Point mutations in a minibinder against a hemerythrin-like protein

The target is a hemerythrin-like domain-containing protein from Betaproteobacteria.

Target sequence: MFSTAASLPGFDSPIELLLACHDKVRHFAGLCSRLEQHAARHGADEEARAAAASVLRYFQLAAPLHHADEEEDLFPALRELDDAGLSASIDELDAEHEYLGELWCCVHPWLEAMSSGTSDPAPPELEAFSTLYPEHALREEREVYPAAVRLPHDRLAGIGQRMAQRRGARQGP

Starting binder sequence: NSNRNRTAEEAVDYAEFKAAFDEARQILEGATELTPEQRVRLFYLSLTLYILASVASPEDREEFLEGIEALQ

Predicted structure:
Amino acid sequence: MFSTAASLPGFDSPIELLLACHDKVRHFAGLCSRLEQHAARHGADEEARAAAASVLRYFQLAAPLHHADEEEDLFPALRELDDAGLSASIDELDAEHEYLGELWCCVHPWLEAMSSGTSDPAPPELEAFSTLYPEHALREEREVYPAAVRLPHDRLAGIGQRMAQRRGARQGP
Amino acid sequence: NSNRNRTAEEAVDYAEFKAAFDEARQILEGATELTPEQRVRLFYLSLTLYILASVASPEDREEFLEGIEALQ
């Protein structure tokens, strides 16, 4: 229905971008687990150092933006629907962001050492971090994101605009 | 030259941006209608490009955002 040529999607599709964020989360959480296995056999070689650096960058810089998209814009908008079950799910998931942050504080030093060439034993929190994060994303996809179809179009567009602002993207008029 | 100021980390990110950009362009140039799989991949690539732009130096960020806009 739109142009005769395909184009790169942007922030006018905010829910699909949030789903892409979850694909990133699953990718990097999985990479943490594979990194542990790899380093047990190979130490902090070039591949391990690169993987650690990429995980560090994602969870230090990109993941907080994703949580902000949800905490500052999506979740408040969905709470306005006054659906008690939905709001209860949102409350649980919102609180879980804090716990994931606590796990990250334990995992982060291991990744810093790895990226610098030191293969320390992984922290005991790594298993919870790498399993809980994908489970958290799945709960959001099953219990929360489907309700976005109930949001007014202009509300959803505003969420997309805020997502763009958080990333320094240029705004349309 | 403009790329001599990059740290090793910035150079890796620049290469990653270019790889994601090239893949997105290849998909877009090959299609007037996207398959569902191509659409999912393009959202993933779009997010990758924006994440890399968000953490880039000011000079690379401007180039990255201009590149993204060229695909839109």

All structures and outcomes described here are computed predictions, unconfirmed by experiment.

1. L65V, in binder helix 3, is strongly disfavored by the calculation, and the starting design remains the parent sequence. L65 only grazes target residues G168, A169 and R170, yet the valine mutant cannot be placed reliably on the target. Such light contacts do not explain the loss, though a shorter, β-branched side chain may support the helix less well.

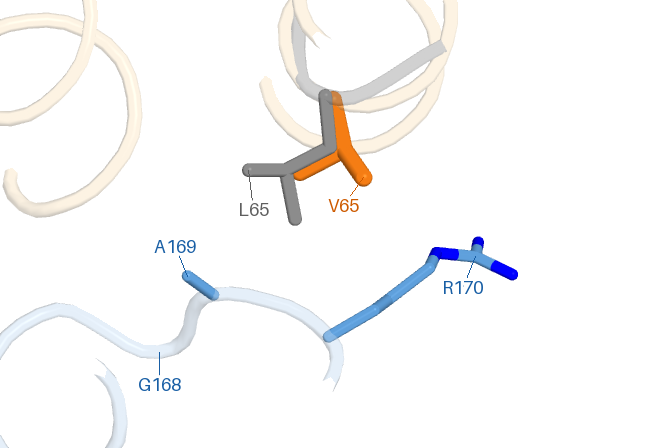
L65V laid onto the parent's pose near target G168, A169 and R170, with the old side chain gray, the new one orange and target residues blue. The close-ups each come from a single predicted structure, whose polar contacts are dashed; only those that persist from model to model count as bonds in the text.

2. V40R, in helix 2, ranks higher and becomes the parent sequence. Valine scarcely reaches target D23, whereas the long, positively charged arginine forms a salt bridge with it, despite the like charge of target R26 nearby. Binder R61 also gains a hydrogen bond to the backbone of target G168, so the benefit may not be wholly local.

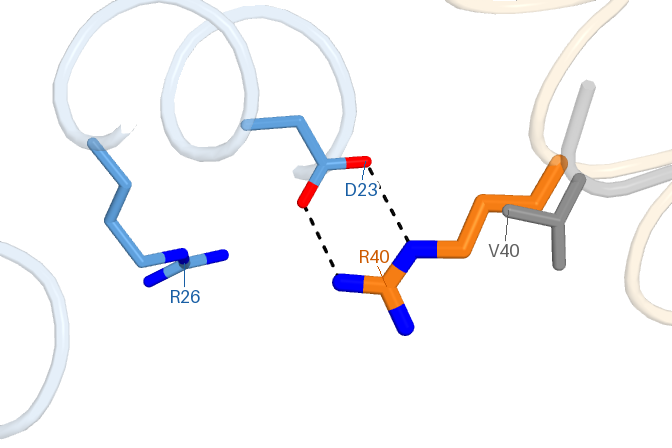
V40R beside target D23 and R26.

3. Y50L, in helix 2, ranks far lower than the parent sequence and is discarded. Leucine rests against target F11 just as tyrosine does, but the hydrogen bond from binder R61 to target G168 disappears. These modest changes leave the size of the penalty unexplained.

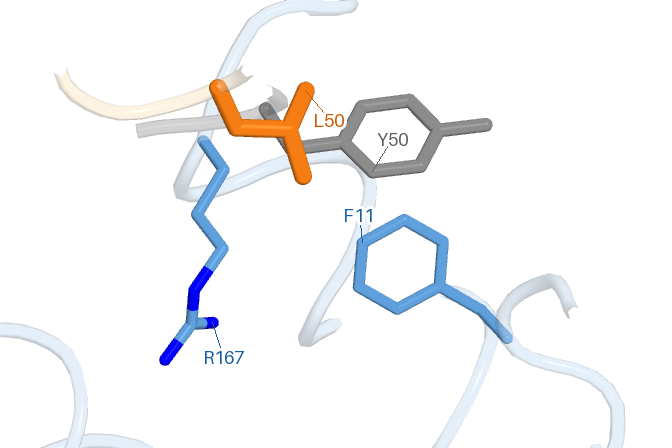
Y50L with target F11 and R167.

4. The calculation disfavors F43W, also in helix 2, so phenylalanine stays. Both rings lie against target P9, S13, E16 and L17. Binder S46 gains packing against target P9, but the salt bridge between binder R39 and target E16 is lost, perhaps because the bulkier indole disturbs its neighbors.

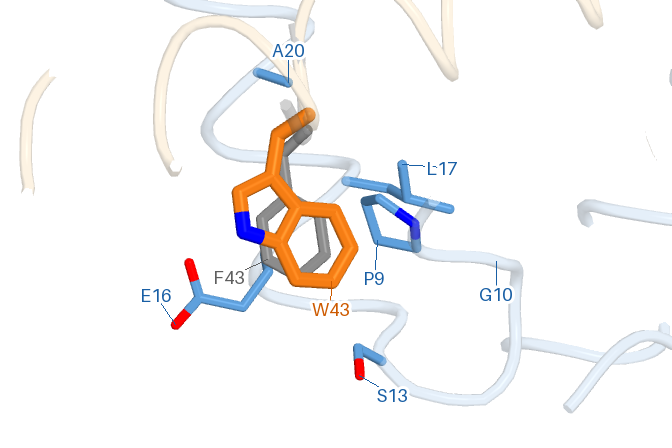
F43W among target P9, S13, E16 and L17.

5. F43D ranks about level with the parent sequence, which is retained. Aspartate keeps only the packing against target L17 and puts a negative charge near target E16. Binder R39 leaves E16 to contact target P9 and hydrogen-bond to target S13, while binder L42 reaches target L8. Binder S46 loses its hydrogen bond to target P9, and binder V55 its contact with target L61. The gains may offset the losses.

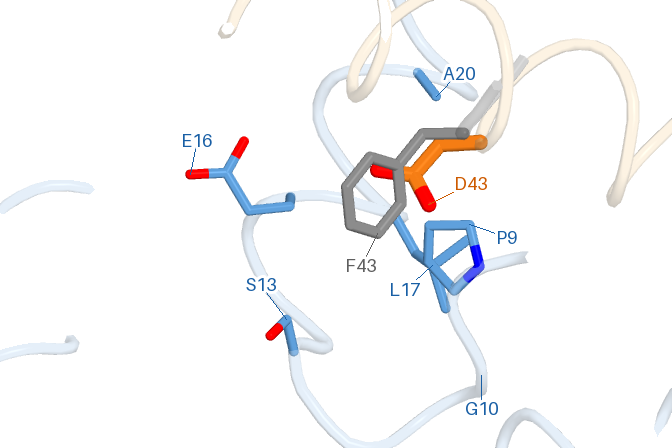
F43D with target P9, S13, E16 and L17.

6. Q72F, at the binder's C-terminus, is heavily disfavored and is not kept. Glutamine lies against target L8, whereas the phenylalanine mutant yields no dependable binding arrangement. An aromatic ring might seem a natural partner for leucine, but its bulk or hydrophobicity appears unsuitable here, although no reliable contacts show why.

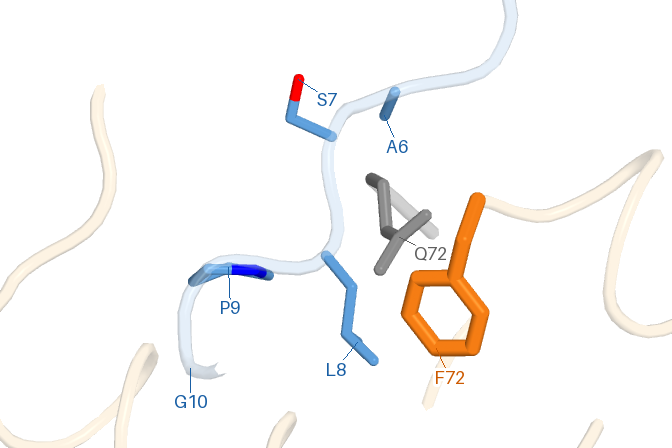
Q72F beside the target loop from A6 to G10.

7. With Q72S the ranking is essentially unchanged, and glutamine is retained. Serine only brushes target S7 and L8, so the fuller packing of glutamine against L8 seems dispensable. Taken with Q72F, this suggests that the terminus accepts a small polar residue more readily than a large aromatic one.

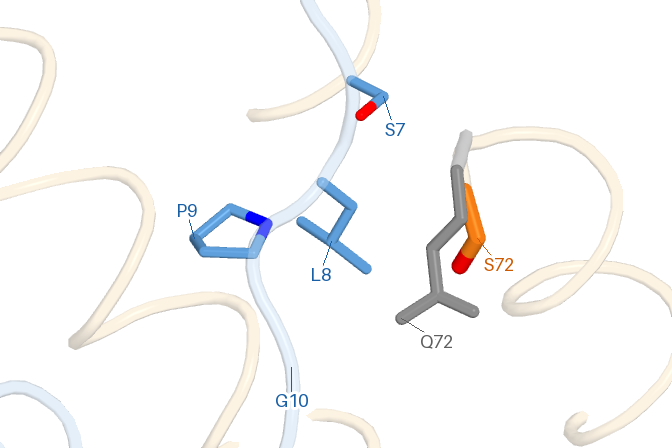
Q72S near target S7, L8, P9 and G10.

8. E9D, in helix 1, is neither favored nor disfavored, leaving the parent sequence in place. Glutamate forms a salt bridge with target R57, while aspartate, a methylene shorter, has no persistent target contact. That bridge apparently contributes little, possibly because binder D13 also pairs with R57.

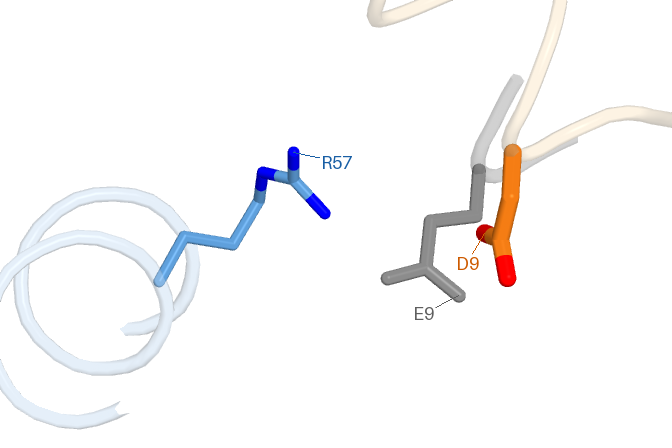
E9D and target R57.

9. F43R ranks much the same as the parent sequence and is not adopted. Arginine preserves packing against target P9, E16 and L17, though not S13, and binder L42 gains contact with target L8. Binder R39, S46 and R61 lose their polar links to target E16, P9 and G168, respectively. Since either charge is tolerated at position 43, an aromatic ring does not seem essential there.

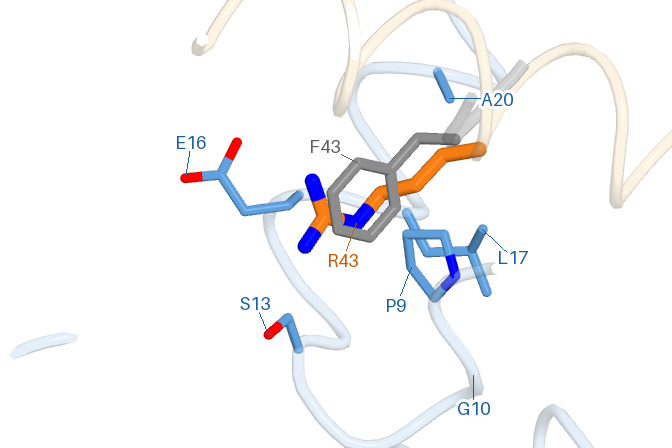
F43R among target P9, S13, E16 and L17.

10. E66D, in helix 3, is favored by the calculation and joins V40R in the parent sequence. Glutamate has no lasting contact with the target, but aspartate forms a salt bridge with target R170, and binder E62 adds a backbone hydrogen bond to the same residue. The charge is unchanged, so the advantage probably lies in where the shorter side chain holds its carboxylate.

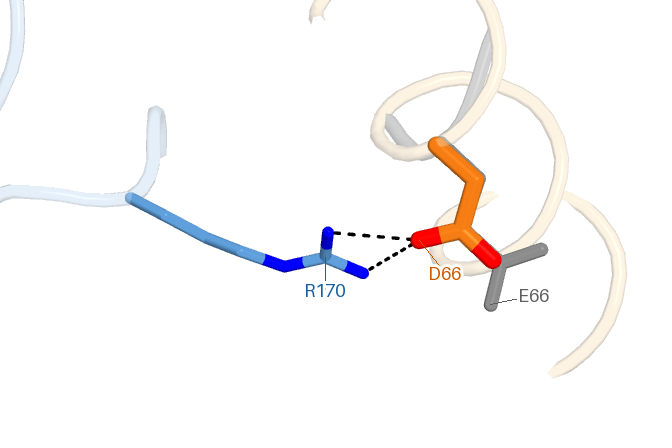
E66D and target R170.

11. L71W, near the end of helix 3, ranks far lower, and leucine stays. The main-chain hydrogen bond with target L8 survives, but the side-chain packing against L8 does not. The backbone pairing alone therefore seems insufficient, and tryptophan may be too large to reproduce the close fit between the leucines.

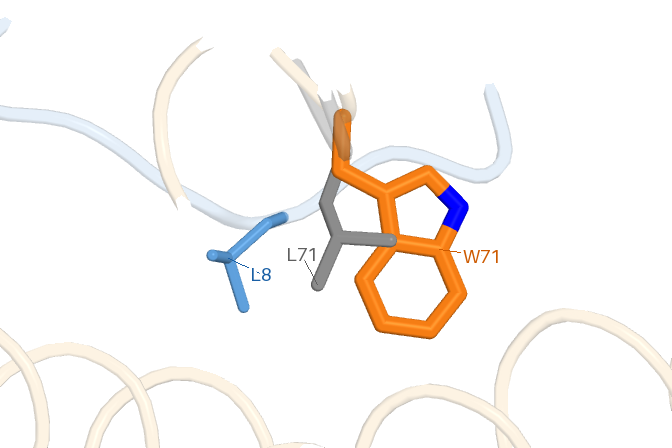
L71W beside target L8.

12. The helix 2 mutant L42Y ranks lower and is set aside. Tyrosine still meets target P9, and binder F43 and I51 gain contacts with target G10 and R57, respectively. However, binder L28 loses its packing against target A6 and S7, as does binder S46 against target L8. The larger ring plausibly unsettles the fit of the target's N-terminal loop.

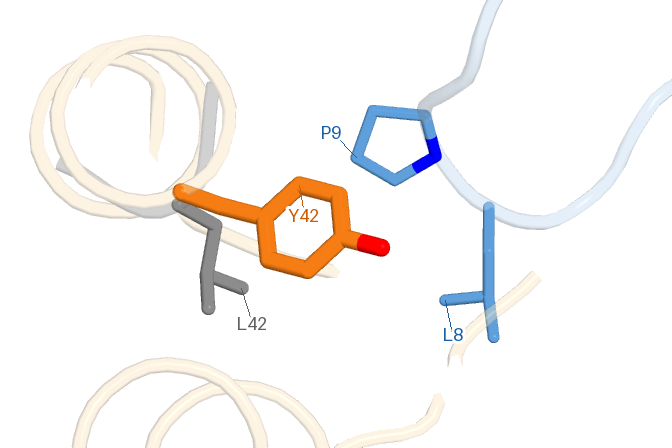
L42Y with target L8 and P9.

13. E69W, in helix 3, is disfavored, so the parent sequence stands. Glutamate forms a salt bridge with target R170, whereas tryptophan makes only glancing contact with target G172. The likely cost is the removal of a charge partner for R170 with little packing in return.

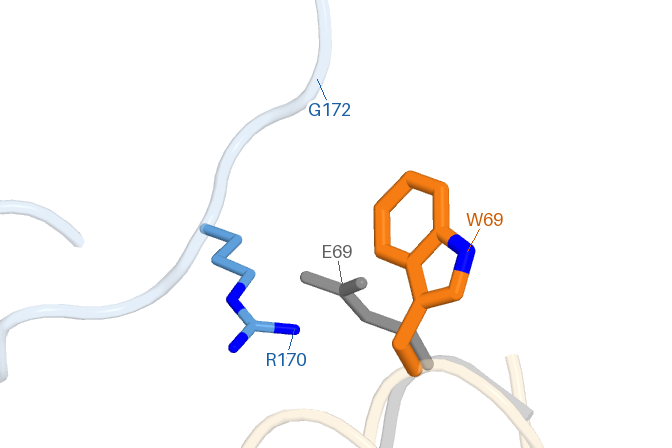
E69W near target R170 and G172.

14. Y50V leaves the ranking about where it was, and tyrosine is kept. Valine maintains contact with target F11 and exchanges target A169 for R167. Binder I51 shifts from target A62 to R167, and binder E62 loses its backbone hydrogen bond to target R170. Loss of the ring alone thus cannot account for the Y50L result; side-chain shape may matter, as may the E66D mutation acquired since.

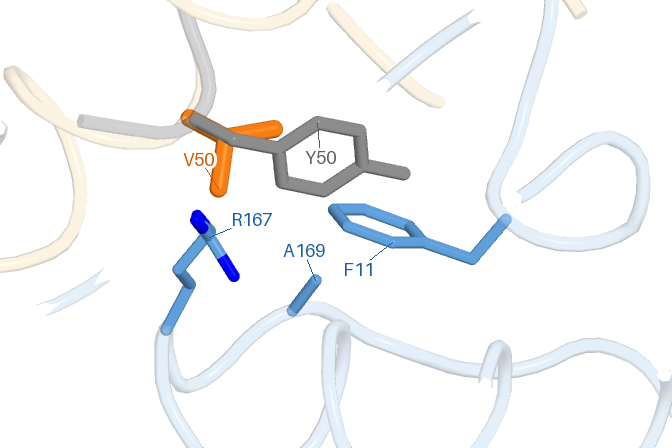
Y50V with target F11, R167 and A169.

15. The calculation favors I51E, in helix 2, and this mutation is carried forward. Isoleucine sits against target A62; glutamate keeps that contact and adds a salt bridge to target K24. Its methylene groups probably preserve the packing while its carboxylate complements the lysine. Elsewhere, binder E69 gains packing against target R170.

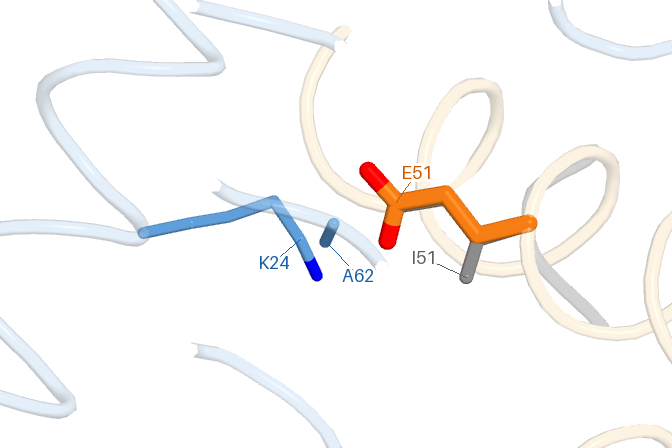
I51E with target K24 and A62.

16. R40A ranks on a par with the parent sequence, which keeps its arginine. Alanine has no sustained target contact, giving up both the packing and the salt bridge with target D23, but it also removes the positive charge near target R26. These effects may cancel. Alternatively, the earlier benefit of V40R may partly reflect replacing valine, which suits a helix less well than either arginine or alanine.

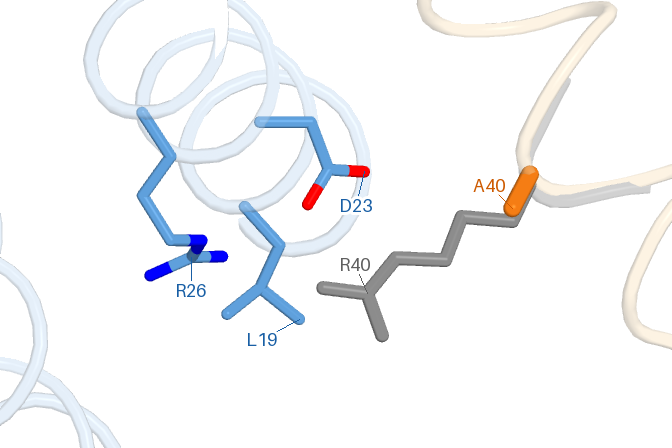
R40A near target L19, D23 and R26.

17. F43V ranks lower and is not retained. Valine contacts target P9, E16 and L17 but no longer S13. Binder L42 gains packing against target L8, while binder Q72 loses a hydrogen bond to the backbone of target P9. Because aspartate and arginine also give up packing against S13 without penalty, the local contacts do not explain this result; valine's β-branching within the helix is a possible cause.

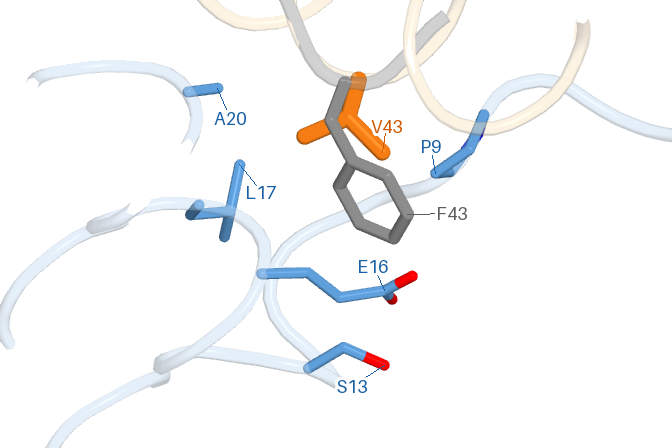
F43V among target P9, S13, E16 and L17.

The best design overall is V40R/I51E/E66D, which ranks far higher than the starting design and has a confidently predicted interface.

Final binder sequence: NSNRNRTAEEAVDYAEFKAAFDEARQILEGATELTPEQRRRLFYLSLTLYELASVASPEDREEFLDGIEALQ

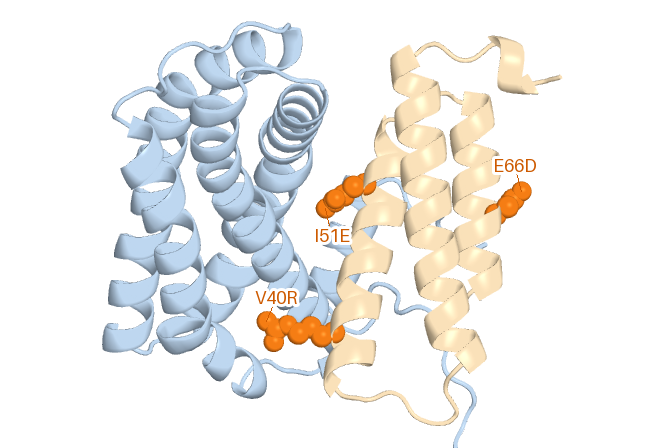
The whole final complex, with the target pale blue, the binder pale orange and the side chains of V40R/I51E/E66D as orange spheres.

The predictions favor a binder that holds the target's N-terminal loop with closely fitting aliphatic side chains. Binder L28, L34, L42 and L71 cover target A6 to P9, supported by hydrogen bonds from binder S46, L71 and Q72 to the loop's backbone. Along helix 2, binder F43, L47 and Y50 supply further packing against a surface that includes target F11, L17, A20 and R167. No tested replacement improves on F43 or Y50, although aspartate or arginine at 43 and valine at 50 are tolerated.

Around this packing, the predictions favor acidic side chains positioned to meet the target's basic residues: glutamate at binder position 51 for target K24, and aspartate at 66, alongside binder E62 and E69, for target R170. Arginine at binder position 40 is preferred to valine, though alanine does about as well, and the salt bridge from binder E9 appears optional. The changes to avoid, by the same predictions, are large aromatic residues at binder positions 42, 69, 71 and 72, tryptophan or valine at 43, leucine at 50, and valine at 65, where leucine is strongly preferred despite its modest contact with the target.